Biochemist: Which surface does the minibinder cover on this target, a bacterial four-helix bundle protein?

The target sequence is: MTKEELKNRTKQFALDVFKFLMTLEKTKANDVVSFQLFKSSSSVAANYRAVCRGKSDADFLNKLKIVDEEADESLFWLEFIKGLEVPCDKTVLDSLIKEANELVSIFSAAIKTIKEKNNSKK

The starting binder is: SNNPYAGLTEEERQAYLDYLLDRLTPYMEAFWEARLDDGVSDAEIQAIFDKINEASAEYELVLA

Co-folded model of the target and the binder:
């Protein structure tokens, strides 16, 4: 998967999360979880875009770690919605959980690869 | 088809998505903050959502 493809995939994830959250009932519990999930999912896309812009080596790895953490937080909140049995489209929710899991795996592997590459250089 | 956006290249679509997230994220955060505030009416929340829709429409029209 290219950096451009992953950039597009993270943008689509954030938009899909926003659309899903708009379908939930307006309750305080749902809105608290929705706010947290929206912040983490939009952060995945924004920070991965910053990774693709290629600032400094230190900024690059730091932002990628943030992306991985925000993807994992997004997964947590999606699973939390499922565990609360919030009325929603379960097919969409499960699809988002699957996508969040895949993103976590992709970013964790990318971090490992970069750390190994940096060690080999030195 | 009647889709005014059917002429978008993939590059144009991606540039639009970049614009959407960069310009829209503060409005989307404000939307959720307003829903958590008991003093904010449904009409006020809808006004924030309308700004979200307005901010996205210009790029769609330019790319169509």
């Amino acid at each position: 998967m290219t950096k451009e493809e992953l950039k597009n995939r993270t943008k689509q994830f954030a938009l899909d999360v926003f659309k899903f959250l708009m379908t939930l009932e307006k309750t305080k519990a749902n809105d608290v979880v929705s706010f947290q999930l929206f912040k983490s999912s939009s952060s995945v896309a924004a920070n991965y875009r910053a990774v693709c812009r290629g600032k400094s080596d230190a900024d690059f790895l730091n932002k990628l770690k943030i992306v991985d953490e925000e993807a994992d937080e997004s997964l947590f909140w999606l699973e939390f919605i499922k565990g609360l049995e919030v009325p929603c489209d379960k097919t969409v929710l499960d699809s988002l959980i699957k996508e969040a899991n895949e993103l976590v795996s992709i970013f964790s592997a990318a971090i490992k690869t970069i750390k190994e590459k940096n060690n080999s250089k030195k | 088809s009647n889709n005014p956006y059917a002429g978008l290249t993939e590059e144009e679509r991606q540039a639009y998505l970049d614009y959407l997230l960069d310009r829209l994220t503060p409005y989307m955060e404000a939307f959720w903050e307003a829903r958590l505030d008991d003093g904010v009416s449904d009409a006020e929340i809808q006004a924030i959502f309308d700004k979200i829709n307005e901010a996205s429409a210009e790029y769609e029209l330019v790319l169509a």

Structural biologist: The site is a mostly helical face, with hydrophobic side chains bordered by charged ones. The structures are computed rather than measured, and so is every verdict on binding. The starting design, our first baseline, cannot be placed on the target with confidence.

Biochemist: Is L36F, in the binder's first helix, a gain or a loss for binding?

Structural biologist: A predicted loss. Neither the leucine nor the phenylalanine version has a reliable pose, so contacts cannot explain it.

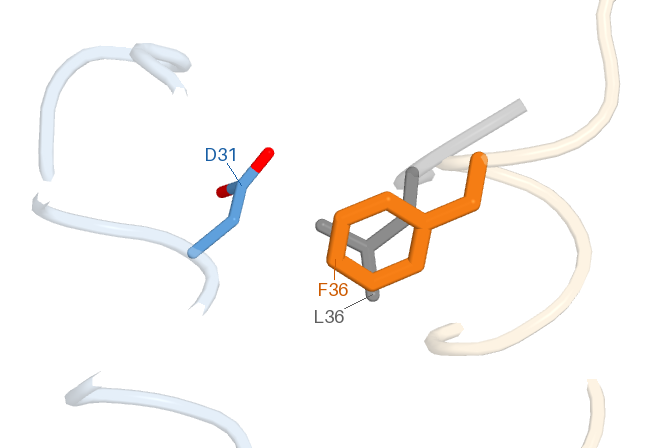
L36F near target D31, with the old side chain gray, the new one orange and the target's residues blue. In every panel, a dashed line is a polar contact in that particular model; the text goes by what most predictions agree on, which may be fewer bonds.

Biochemist: Does E29M, in the same helix, improve recognition of the target?

Structural biologist: Yes, predicted recognition improves, and this candidate becomes the baseline. The binder now takes a defined position, with its M29 against target F35, F38 and K39. A flexible, nonpolar methionine probably suits that aromatic patch better than a charged glutamate.

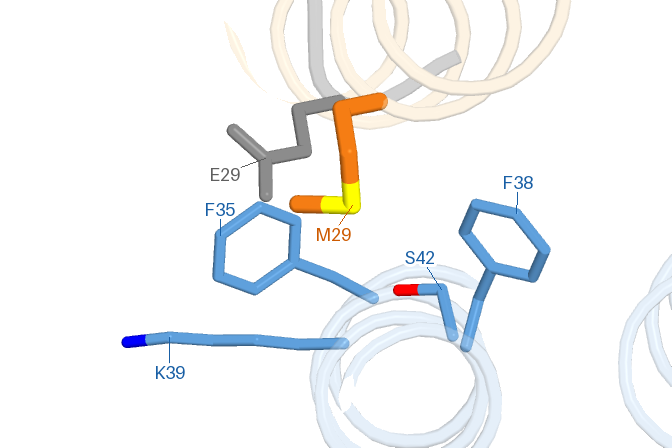
E29M with target F35, F38, K39 and S42.

Biochemist: Is complex formation favoured or disfavoured by Q14Y, early in the first helix?

Structural biologist: Disfavoured, in the model. Binder Q14 rests against target E4 and hydrogen-bonds to target N8. Tyrosine only leans on N8, so the missing bond may be the cost.

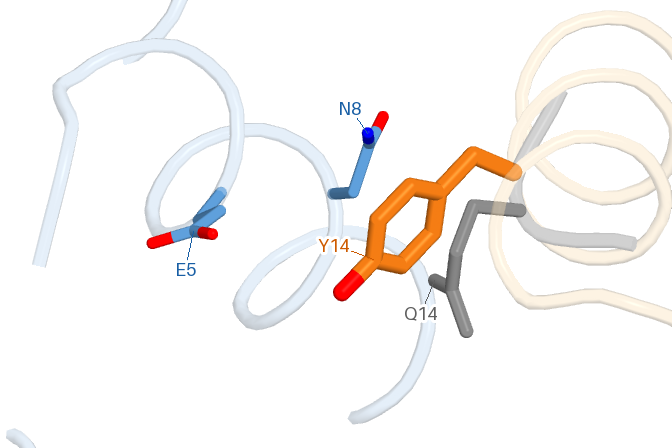
Q14Y with target E5 and N8.

Biochemist: Choose one label for L36Y: beneficial, detrimental or neutral.

Structural biologist: Strongly detrimental, by prediction. In the baseline, binder L36 nestles against target D31, V32 and F35, but with tyrosine no dependable pose remains. The larger, hydroxyl-bearing ring may fit poorly there.

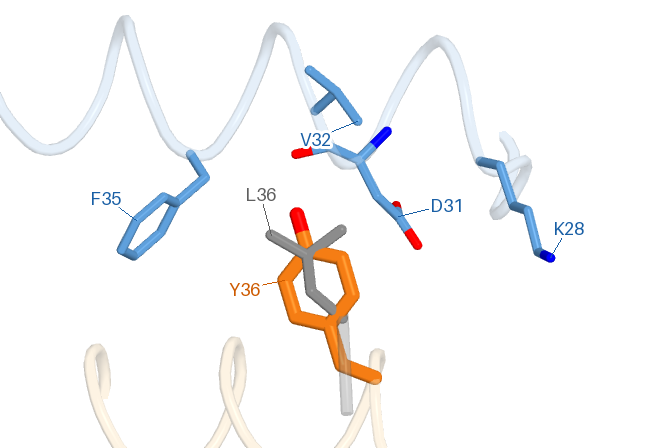
L36Y with target K28, D31, V32 and F35.

Biochemist: Is D18Y/L36Q, both in the first helix, a gain or a loss?

Structural biologist: A large predicted loss, leaving the binder's position uncertain. The candidate gives up the aspartate that forms salt bridges with target K7 and K11, and puts a polar amide where leucine meets target V32 and F35. Either replacement could be responsible.

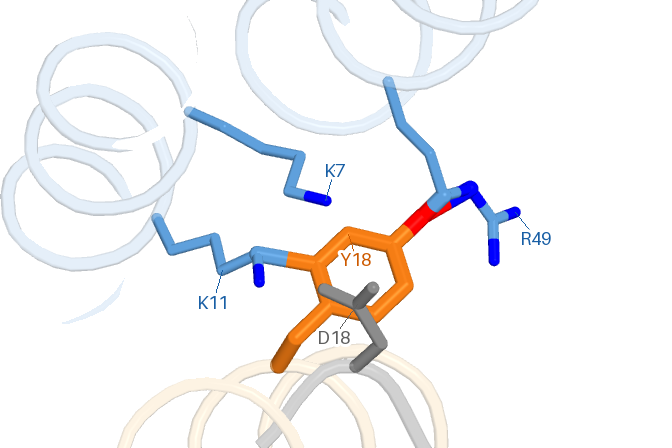
D18Y with target K7, K11 and R49.

Biochemist: Does R35E/D42W, one replacement in each helix, improve recognition?

Structural biologist: No, computed recognition worsens greatly, and the pose is unresolved. In the baseline, binder R35 pairs with target D31, and binder D42 with target K26. Reversing one charge and removing the other presumably breaks both salt bridges, though their effects cannot be separated here.

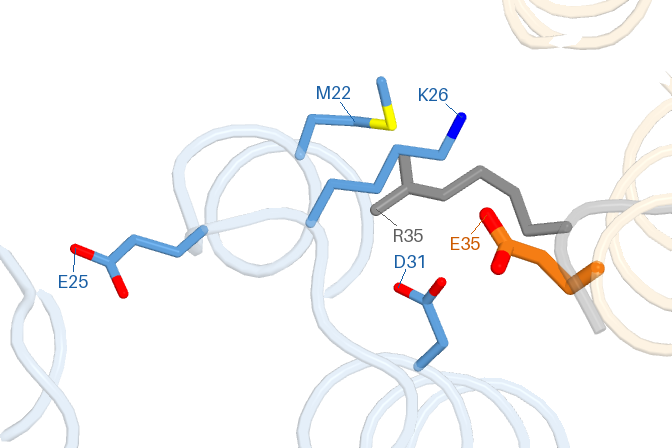
R35E with target M22, E25, K26 and D31.

Biochemist: Does R35V alone favour or disfavour the complex?

Structural biologist: It is predicted to disfavour it heavily, again without a trustworthy pose. Binder R35 lies close to a like charge, target K26, yet its packing and its bridge to target D31 seem to outweigh that. Valine has neither the reach nor the charge.

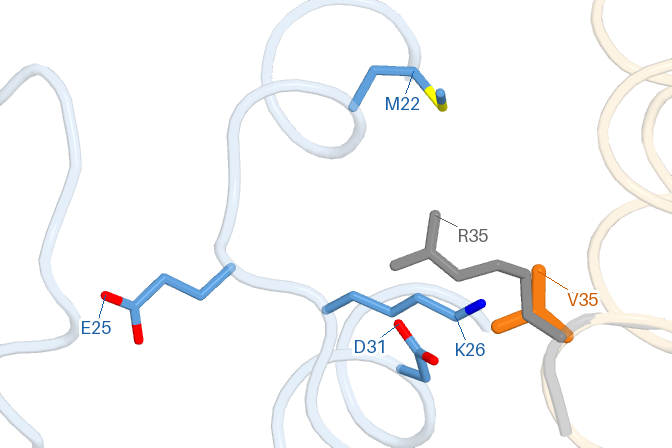
R35V with target M22, E25, K26 and D31.

Biochemist: Is Q14K beneficial, detrimental or neutral?

Structural biologist: Detrimental, as modelled. Lysine finds no lasting partner, whereas glutamine engages target E4 and N8. Elsewhere, binder Y59 gains a hydrogen bond to target Q12 and binder D42 loses its bridge to target K26, apparently a poor trade overall.

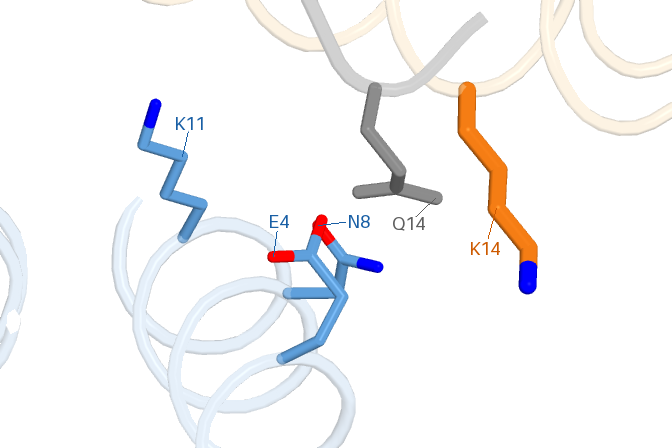
Q14K with target E4, N8 and K11.

Biochemist: Does binding gain or lose from W32L/R35W, in the first helix?

Structural biologist: It is expected to lose a great deal, and the binder cannot be reliably placed. Binder W32 spreads across target F18, L21, M22, S34, F35 and F38, a surface leucine is probably too small to cover. The arginine's salt bridge goes too, so the blame cannot be assigned.

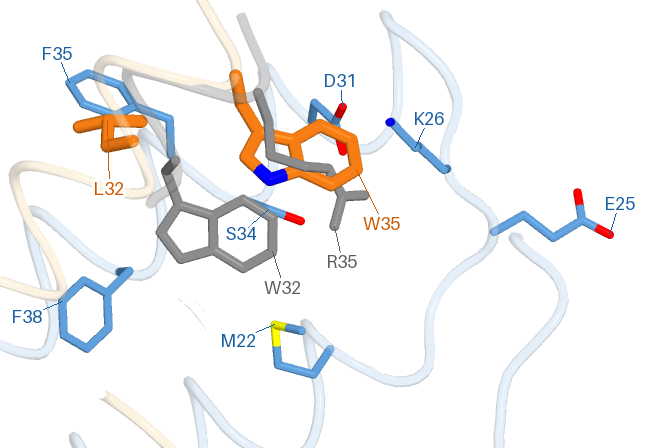
W32L/R35W with target M22, K26, D31, S34, F35 and F38.

Biochemist: Is the target better recognised with Q14M/M28W, also in that helix?

Structural biologist: No, predicted recognition worsens and the pose becomes doubtful. Binder M28 fits among target L15, F18 and F38, where tryptophan may be too bulky. Methionine at binder position 14 also lacks the amide that bonds to target N8, so both could contribute.

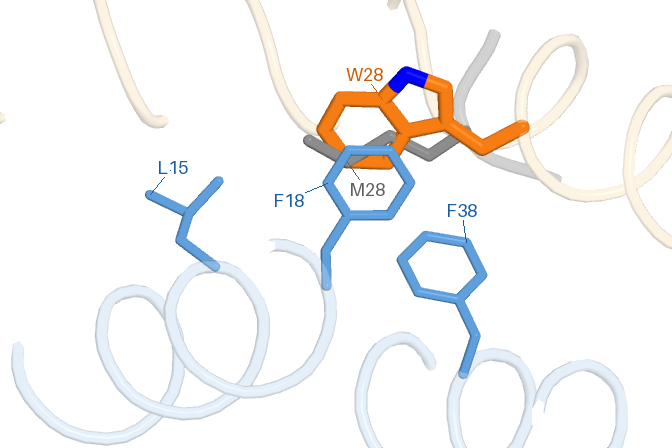
M28W with target L15, F18 and F38.

Biochemist: Is complex formation favoured by F31L, about a turn along from position 28?

Structural biologist: It is strongly disfavoured in the prediction, with no settled pose. Binder F31 lies against target F18 and M22. Leucine is also hydrophobic, which suggests that the ring's size or flat shape matters.

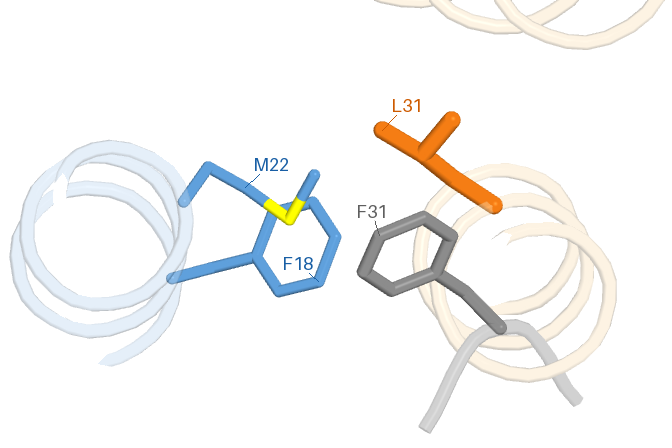
F31L with target F18 and M22.

Biochemist: Which label fits L21F, midway along the binder's first helix?

Structural biologist: Beneficial, by a large computed margin, and it joins E29M in the baseline. The leucine touches only target K11, while phenylalanine also reaches A14, L15 and A45. Binder T25 gains contact with target F38 as well. The ring seems to fill nonpolar space that leucine leaves open.

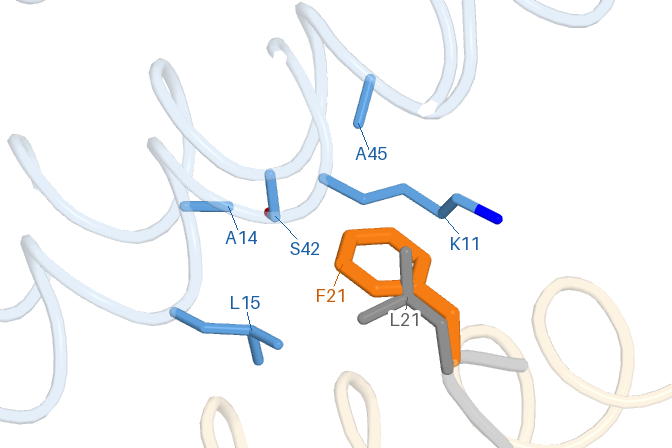
L21F with target K11, A14, L15, S42 and A45.

Biochemist: Is the neighbouring D22E a gain or a loss?

Structural biologist: Seemingly neither; the prediction is a wash, so the baseline keeps D22. Both acids form a salt bridge with target R49, suggesting that the extra length is tolerated. A backbone hydrogen bond between binder D18 and target R49 disappears without evident cost.

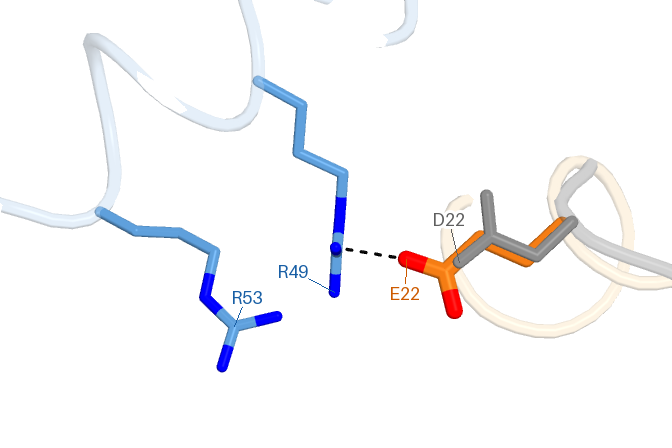
D22E with target R49 and R53.

Biochemist: Does F21Y improve recognition?

Structural biologist: No, modelled recognition is about the same, and binder F21 stays. Tyrosine still meets target K11, A14 and A45, but swaps contact with L15 for a hydrogen bond to the backbone of target S42. Those changes may roughly cancel.

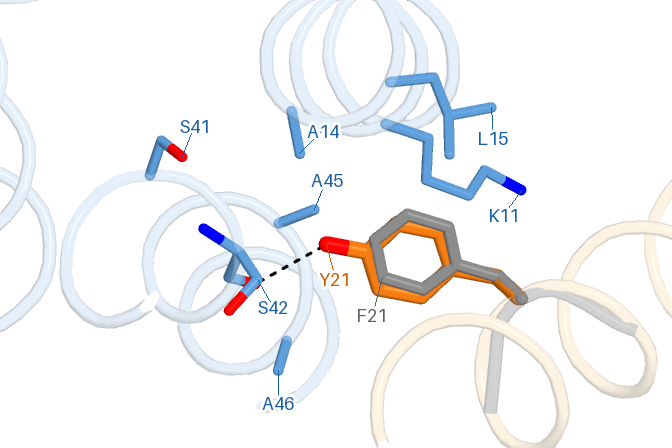
F21Y with target K11, A14, L15, S42 and A45.

Biochemist: Is the complex favoured or disfavoured by R35N?

Structural biologist: Sharply disfavoured, by prediction. The short, neutral asparagine only grazes target D31, with no salt bridge. Binder L36 also loses target F35, and binder D42 its bridge to target K26, so arginine may help seat this whole end of the interface.

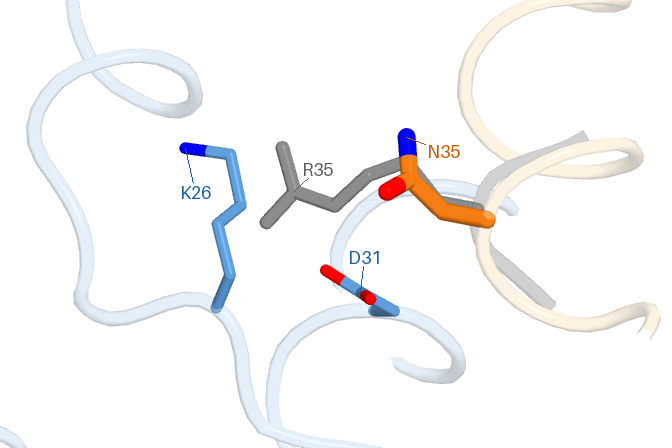
R35N with target K26 and D31.

Biochemist: How would you label T25V/F49L, in the first and second helices respectively?

Structural biologist: Beneficial in the model, and both replacements enter the baseline. The partners are unchanged: binder position 25 meets target F38 and S42, and position 49 meets target M22. Trading threonine's hydroxyl for a methyl may suit the nearby ring, but the contacts do not explain the gain, and neither replacement is tested alone.

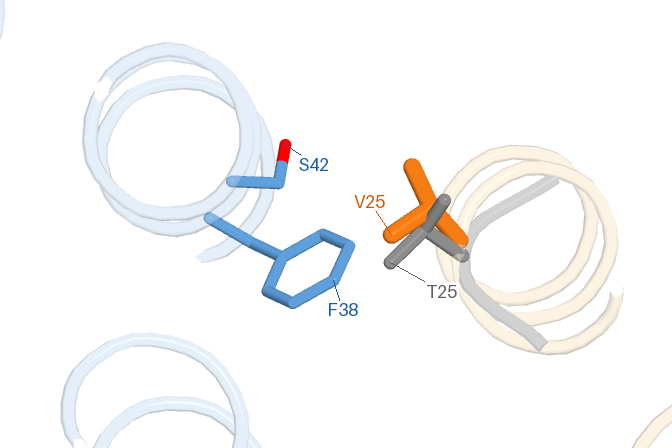
T25V with target F38 and S42.

Biochemist: Is F31Y a gain or a loss for binding?

Structural biologist: Neither, as computed, so the baseline retains F31. Tyrosine keeps target M22 but loses F18. Binder L36 leaves target F35, and target K26 parts from both binder D42 and binder R35. Relief of the repulsion with R35 might offset the lost contacts.

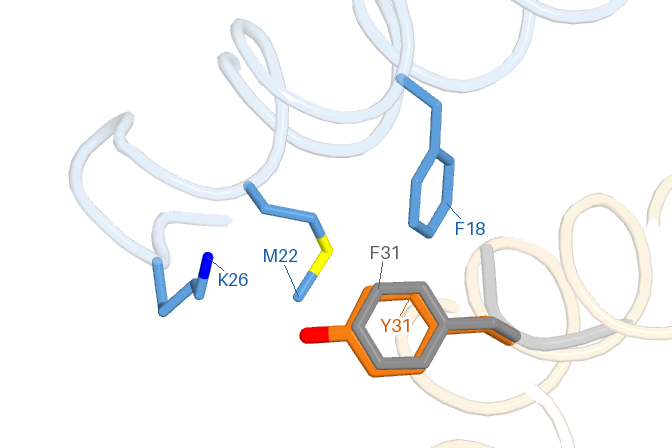
F31Y with target F18, M22 and K26.

Biochemist: Does R35K/I52N, again spanning both helices, give better recognition?

Structural biologist: No, predicted recognition is far worse. Lysine preserves the bridge to target D31 but no longer lies against K26, and asparagine scarcely reaches target F18, which binder I52 covers. Bridges from binder D18 to target R49 and binder D42 to target K26 also vanish. A polar group beside F18 is a plausible culprit, but lysine may share the blame.

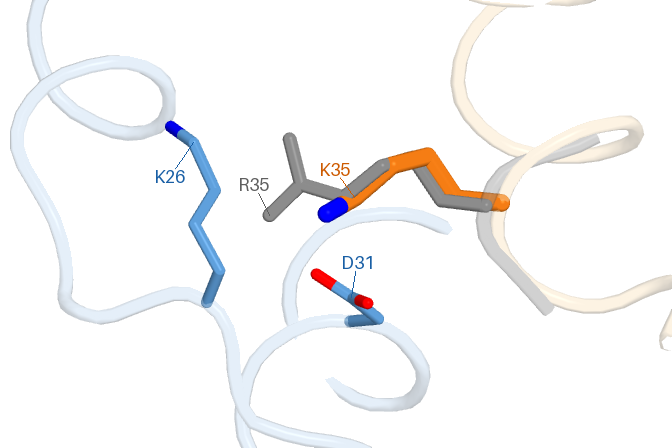
R35K with target K26 and D31.

Biochemist: Does M28T favour or disfavour complex formation?

Structural biologist: It disfavours it in the model. Threonine keeps target F18 and F38 but loses L15. Although binder F21 picks up target S42, binder F31 loses target F18 and binder L36 loses target F35. The shorter, more polar side chain probably fills this hydrophobic space less well.

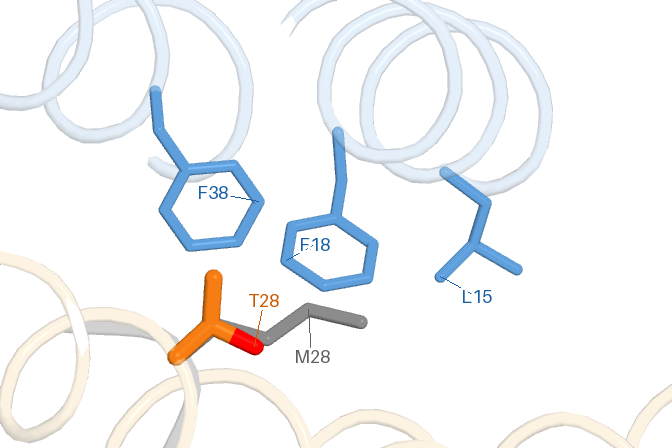
M28T with target L15, F18 and F38.

Biochemist: Which candidate is best overall?

Structural biologist: The one carrying L21F/T25V/E29M/F49L. Its predicted binding is far better than the starting design's, and its interface is modelled with confidence.

Its sequence is: SNNPYAGLTEEERQAYLDYLFDRLVPYMMAFWEARLDDGVSDAEIQAILDKINEASAEYELVLA

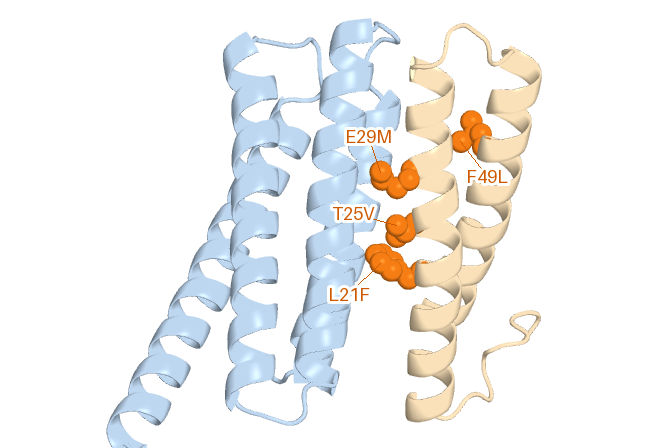
The whole final complex, with the target pale blue, the binder pale orange and the L21F/T25V/E29M/F49L side chains as orange spheres.

Biochemist: What does this target want from a binder?

Structural biologist: The predictions favour a hydrophobic stripe along the binder's first helix. That means an aromatic ring at 21 for target A14 and A45, methionines at 28 and 29 around target F38, and a ring at 31 beside target M22. Phenylalanine and tyrosine serve about equally at 21 and 31. Binder W32 covers the middle of the patch, supported by V25 and the second helix's L49 and I52, although the evidence for these comes only from paired replacements.

Around that stripe, they favour matched polar partners: glutamine at 14 for target N8, acids at 18 and 22 for target K7, K11 and R49, and especially arginine at 35 for target D31. Next to that arginine, leucine at 36 suits target V32 and F35. The best model also pairs binder D38, D42 and E60 with target K28, K26 and K19 respectively, though no candidate isolates their contributions.

On the binder, the predictions argue against rings at 36, glutamate at 29, threonine at 28, leucine at 21 or 31, tyrosine or lysine at 14, and short, uncharged side chains at 35.